The target was a DUF4440 domain-containing protein.

Target sequence: MSCRKALEQYIQATNTHEFENVKALLDPGAVYWFSDQTCSGFEEIQRYFENAWKQIENEVYSAGHVSWITETDEQAVCLYTYEWKGLYRGEPVQGAGRATNVFVKDESGRWKLKHEHLSSLPKR

Starting minibinder sequence: HGRDNFEFSDEITGFSVLISPGPDPPEDFQEMMFDFFDKVMEIRDEAKKEAKSAEEQKKLFKERAEKYRKENAPNIDLVVN

Predicted starting complex, target first:
Amino acid sequence: MSCRKALEQYIQATNTHEFENVKALLDPGAVYWFSDQTCSGFEEIQRYFENAWKQIENEVYSAGHVSWITETDEQAVCLYTYEWKGLYRGEPVQGAGRATNVFVKDESGRWKLKHEHLSSLPKR
Amino acid sequence: HGRDNFEFSDEITGFSVLISPGPDPPEDFQEMMFDFFDKVMEIRDEAKKEAKSAEEQKKLFKERAEKYRKENAPNIDLVVN
Repeated sequence: MSCRKALEQYIQATNTHEFENVKALLDPGAVYWFSDQTCSGFEEIQRYFENAWKQIENEVYSAGHVSWITETDEQAVCLYTYEWKGLYRGEPVQGAGRATNVFVKDESGRWKLKHEHLSSLPKR
Repeated sequence: HGRDNFEFSDEITGFSVLISPGPDPPEDFQEMMFDFFDKVMEIRDEAKKEAKSAEEQKKLFKERAEKYRKENAPNIDLVVN
């Protein structure tokens, strides 16, 4: 399984809005950095995802302009712009930003997400 | 995914609103962001009812939303286009 497929699978998993599907693709030591908080490990990451899915109905998350800046047999790092769209209390809403994803292989040779850093687009 | 910015557009007038973190956001920022967005939607709906033109609607919304932001949510950035 290539690391590029790992990103595709990750995006697909998050769009199921079922954390067990996302959890299957996370390293047990995964860390997320948002602009104002850190989520470490499955419990904190699950709480964050499930709260977001509860508030934004029918959310669709996508990655564009993907650039793989590191690809080795054991580690891969990509950069992309993210976009999401959904409904907040019936109102169409969307957001966008930048992401860095770090993937590592587990003991079975499967790619797992180890770190995701989300930040804002440059302000104008 | 939890998100720390929101964008929406008014279909009738065509103006858009971007809401994003300002400098030094607090640890409870995501909840504050949703609360702020709820209020901004109220302000938009009220401006839509009061305004007699799309230009007046945008002006009323921008003035009232920025006043609310300055008084209640200074750590949130608001852009109206």

Every structure and binding outcome described here was computed, and none was measured.

The first design combined the binder substitutions R3Y and D28G, and it ranked higher than the start. In the N-terminal loop, R3 had formed a salt bridge with target E59 and rested against target W84. Tyrosine kept both partners, now hydrogen bonding to E59, and also reached target Y48, A52 and I56. In another loop, G28 gained a backbone hydrogen bond to target D36. Either change could explain the gain, and both entered the template, the best design so far and the basis for the next.

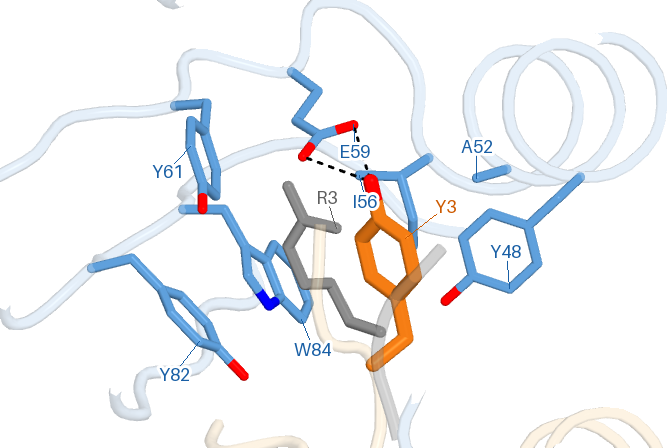
R3Y among target Y48, A52, I56, E59 and W84, with the old side chain gray, the new one orange and target residues blue. Throughout, dashed lines are the polar contacts of just the one model drawn; the description keeps to bonds found in a majority of the models.

With the loop substitution E27V, computed binding went down, so the template was kept. E27 had only grazed target D36, and valine found no lasting partner. Binder H1 also lost a hydrogen bond to target T14, but other contacts formed, leaving the cause unclear.

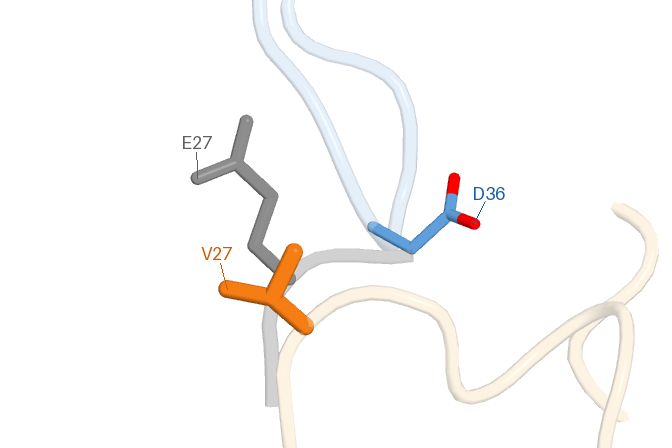
E27V beside target D36.

R44I, in the first helix, was predicted to be harmful and was dropped. Arginine had formed a salt bridge with target E91, whereas the shorter, uncharged isoleucine made no stable contact. Losing that charge pair probably explains the decline.

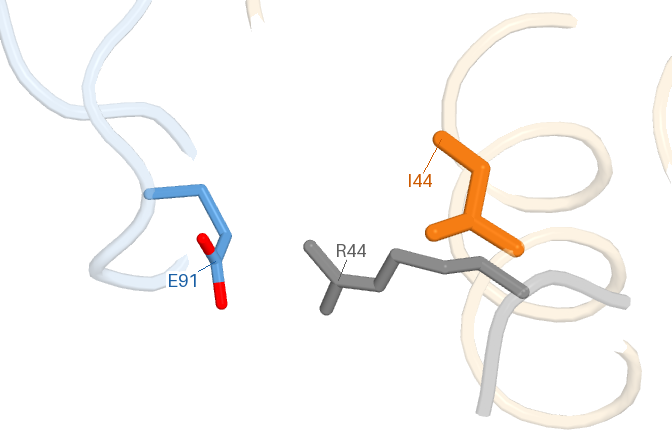
R44I near target E91.

In the same helix, F37L made the modelled interaction stronger and joined the template. Phenylalanine had touched target Y88 and V93, while leucine touched only Y88. The smaller hydrophobic side chain may have fitted more comfortably, though the contacts alone do not explain the gain.

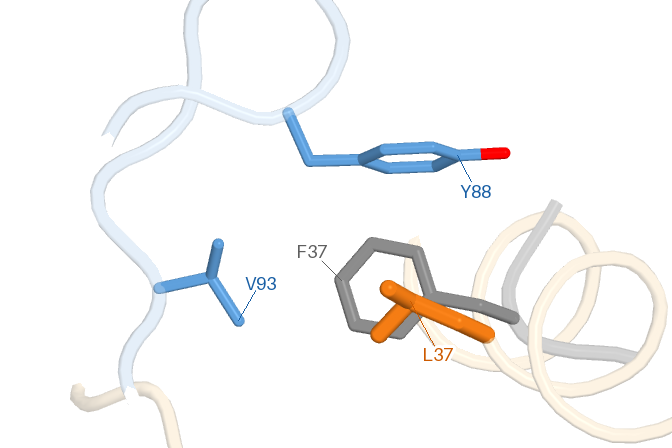
F37L with target Y88 and V93.

The next design paired H1F with F6R and ranked far lower, so neither was kept. Phenylalanine at position 1 still met target F49 but could not reproduce histidine's hydrogen bonds to target Y61 and E116. In the first strand, arginine gave up the contact F6 had made with target W84. The binder also shifted on the target, and the damage could not be assigned to either substitution alone.

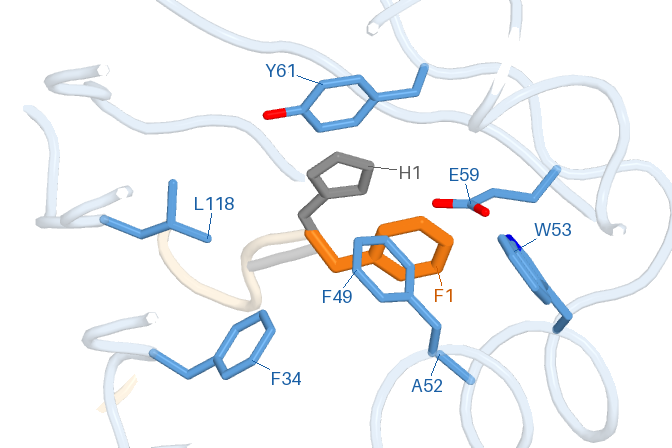
H1F among target F49, A52, W53, E59 and Y61.

E42D, in the first helix, was predicted to be advantageous and was carried forward. Glutamate had lacked a consistent partner, but aspartate formed a salt bridge with target R89, which also gained contacts with binder D38, M41 and D45. Since the charge was unchanged, the shorter side chain presumably placed it better for gathering these residues around the arginine.

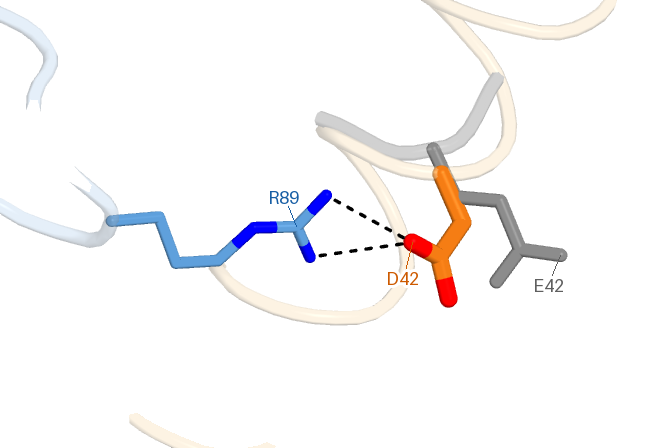
E42D beside target R89.

Computed binding went up with Y3H, which gave the new template. Histidine preserved tyrosine's contacts with target A52, I56 and W84 and its hydrogen bond to target E59, but no longer reached target Y48. Binder H1 also lost touch with target Y10 and T14. A smaller polar ring may suit this site, although no added contact accounted for the improvement.

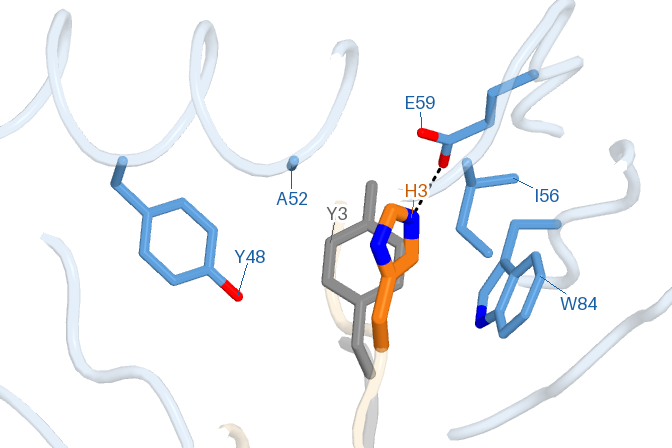
Y3H among target Y48, A52, I56, E59 and W84.

H1S was predicted to be severely damaging and was discarded. Serine still touched target F49 and Y61, but histidine's side-chain hydrogen bonds to target Y61 and E116 gave way to a backbone bond to E116. Neighbouring binder G2 lost its hydrogen bond to target Y82 as well. This single substitution suggests that histidine's combination of ring bulk and polar nitrogens anchored the N-terminus.

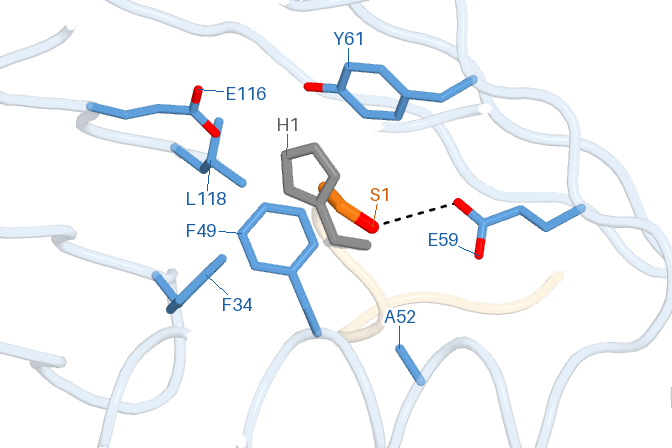
H1S among target F49, E59, Y61 and E116.

D38A, in the first helix, left computed binding about level, and the template stayed. Alanine lost the hydrogen bond to target Y88 and the salt bridge to target R89, retaining the backbone bond to R89. Binder D42 and D45 also paired with that arginine, which may have made D38 dispensable.

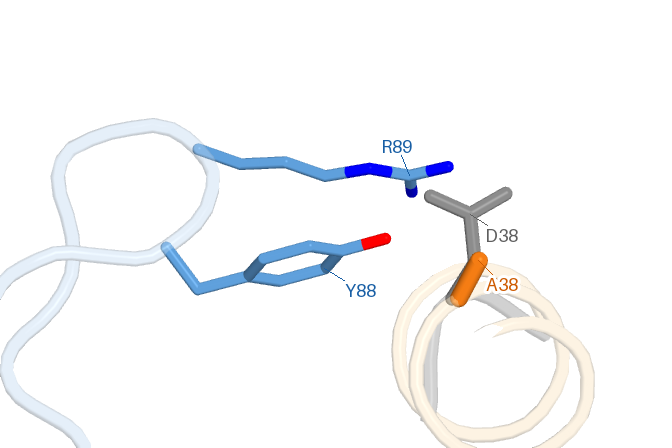
D38A with target Y88 and R89.

Together, D38R and D77N were predicted to be harmless, though they were not adopted. R38 lay against target Y88 in place of aspartate's polar bonds, and N77, in the third strand, lost the salt bridge to target K123. Apparently, not every salt bridge in a model contributes much.

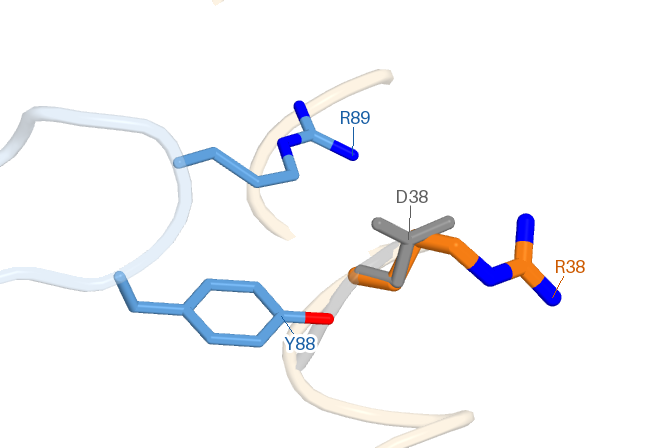
D38R with target Y88 and R89.

The loop substitution N5I ranked alongside the template without replacing it. Asparagine's hydrogen bond to the backbone of target A96 was exchanged for a contact with target G95. Either the trade was even or neither interaction mattered greatly.

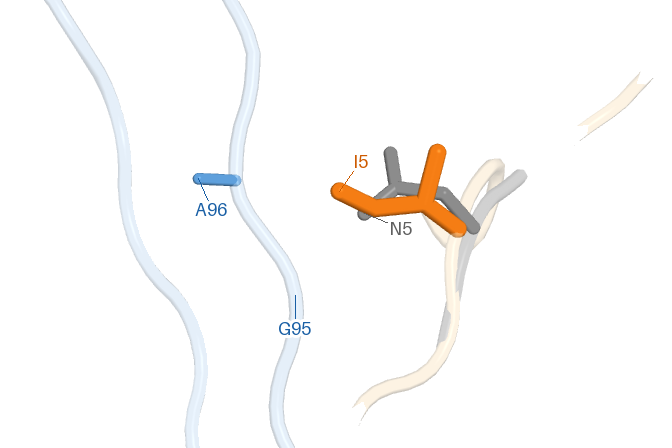
N5I near target G95 and A96.

When F6Y and M41Y were made together, the modelled interaction got weaker, and both were set aside. Y6 retained phenylalanine's contacts with target W84 and V93. Y41 retained methionine's with target Y88 and R89 and added E91. A hydroxyl in a hydrophobic site or a bulky ring on the helix might have been costly, but the contacts did not reveal a cause.

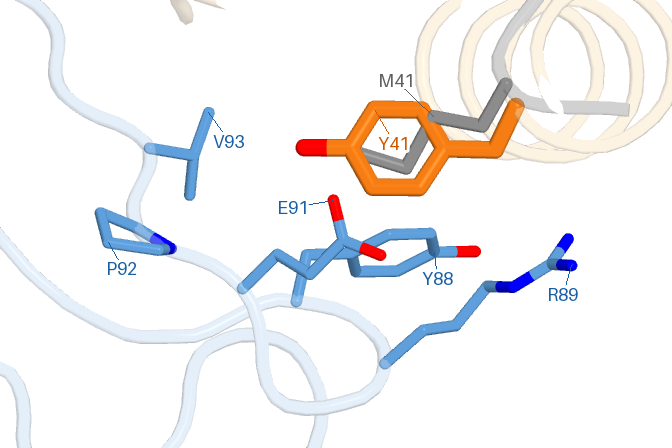
M41Y among target Y88, R89 and E91.

A design carrying N5F and D38V ranked far below the template and went no further. F5 replaced the hydrogen bond to target A96 with nonpolar contacts to target A96, S120 and L121. V38 touched target Y88 but let go of target R89, as did binder M41 and D42. Other substitutions at both positions had been tolerated, so the aromatic ring or the wider loss around R89 may have been responsible.

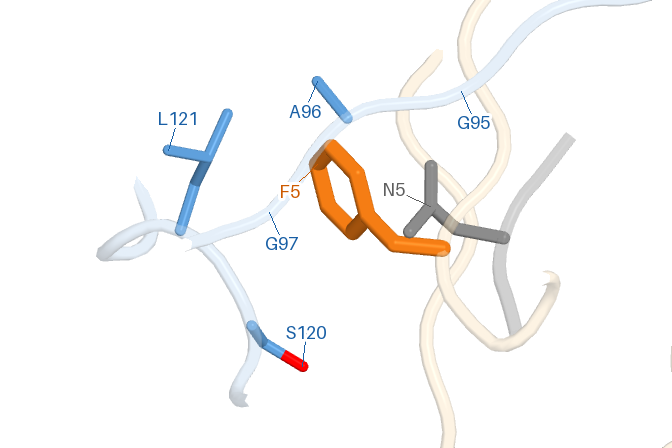
N5F near target A96, S120 and L121.

F8D, in the first strand, sent computed binding sharply down and was rejected. Phenylalanine had leaned on target V93, whereas aspartate held no target residue, and the binder adopted a different placement. A charge in place of this hydrophobic ring probably removed support for the original arrangement.

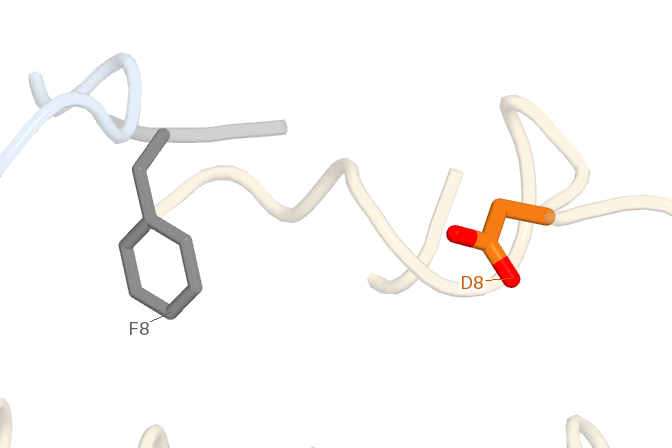
F8D, with the old binder overlaid on the new placement.

Next door, E7Q was predicted to be tolerated, leaving the template unchanged. Both residues made the same backbone-to-backbone hydrogen bond with target Q94, an interaction that does not require a charged side chain.

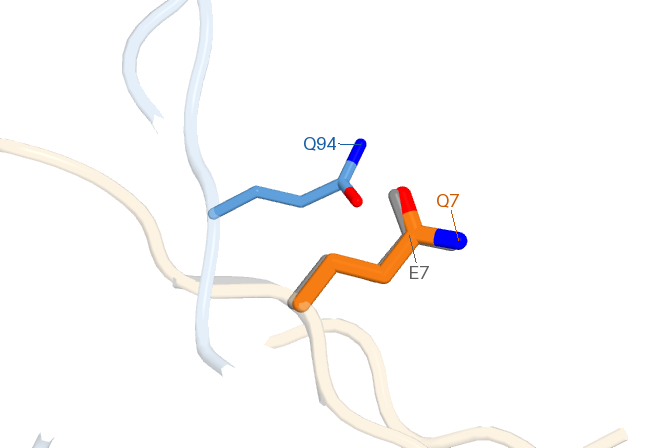
E7Q beside target Q94.

G28Y made little difference to the ranking and was not retained. In this template, glycine only brushed target D36. Tyrosine formed a backbone hydrogen bond with it and touched target Q37, so the loop could evidently accommodate a large residue without profiting from the extra contacts.

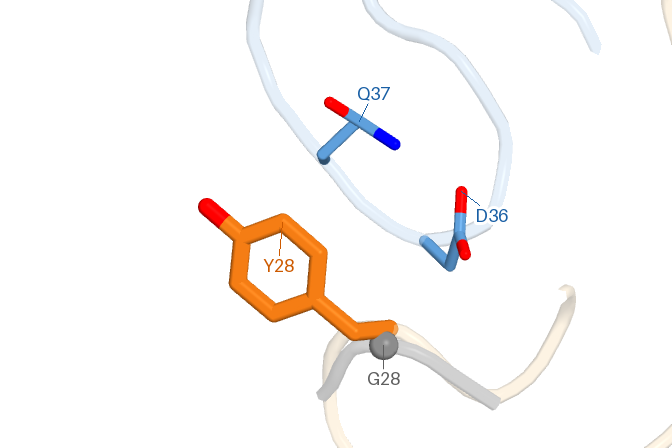
G28Y with target D36 and Q37.

Combining N5Y with E7T was predicted to be harmful, and the template stood. Y5 traded the hydrogen bond to target A96 for contact with target G95, while T7 preserved the backbone bond to target Q94. Both designs with an aromatic residue at position 5 thus ranked lower, hinting at a poor fit, although each carried a second substitution.

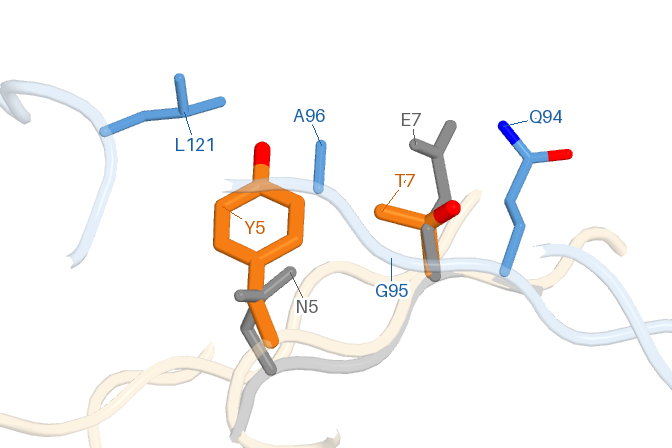
N5Y and E7T near target Q94, G95, A96 and L121.

Computed binding held steady with F29I and D77Q, and neither was taken forward. In the first helix, isoleucine kept phenylalanine's contact with target D36 but lost target S35. Q77 gave up the salt bridge to target K123, again suggesting that this pair mattered little.

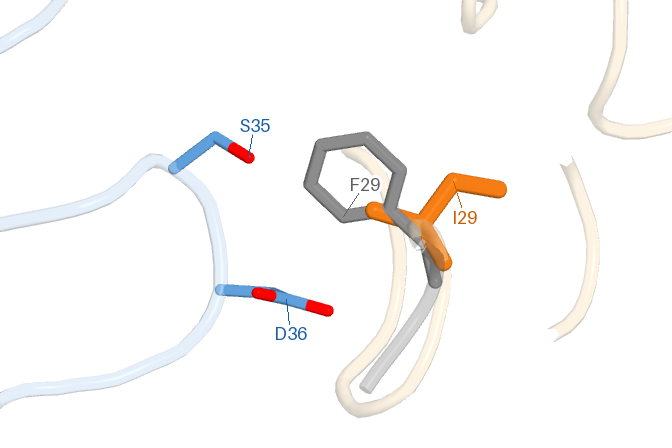
F29I with target S35 and D36.

D45E, further along that helix, was predicted to be neutral and did not enter the template. Glutamate maintained the salt bridge with target R89 and avoided aspartate's close approach to the like-charged target E91, with no evident benefit.

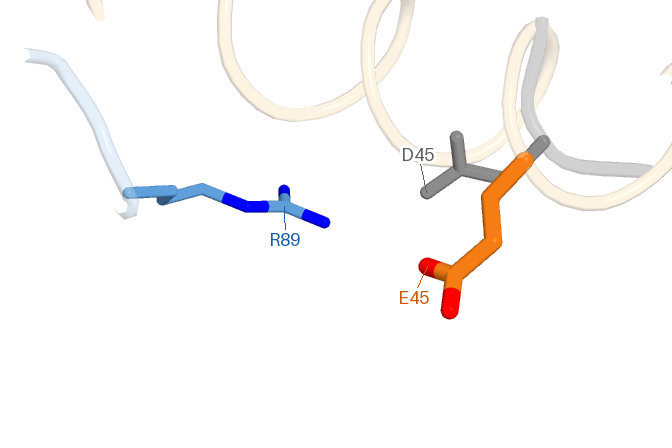
D45E beside target R89.

The best design overall was the template established by Y3H. It differed from the start by R3H, D28G, F37L and E42D, ranked far higher, and had a confidently predicted interface.

Final minibinder sequence: HGHDNFEFSDEITGFSVLISPGPDPPEGFQEMMFDFLDKVMDIRDEAKKEAKSAEEQKKLFKERAEKYRKENAPNIDLVVN

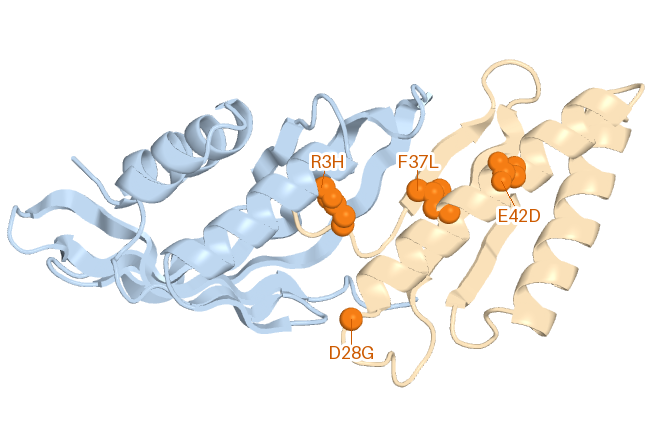
The final complex, with the target pale blue, the binder pale orange and side chains that differ from the start as orange spheres.

For this target, the predictions favored histidine at binder position 1, lying against target F49 and Y61 and hydrogen bonding to Y61 and E116. They preferred histidine to tyrosine at position 3, beside target I56, E59 and W84. In the first strand, they favored phenylalanines at positions 6 and 8, covering the target's W84 and V93 patch, with the backbone of position 7 paired to target Q94. Along the helix, the preferred residues were leucine at 37 and methionine at 41 against target Y88, aspartate at 42 for target R89, and arginine at 44 for target E91. The evidence for positions 6 and 41 came only from paired substitutions.

Binder positions 5, 7, 28, 29, 38, 45 and 77 each accepted some variation. The predictions argued against shrinking H1 to serine, putting an acid at position 8, or replacing E27 or R44 with a branched hydrophobic residue, and more tentatively against an aromatic ring at position 5.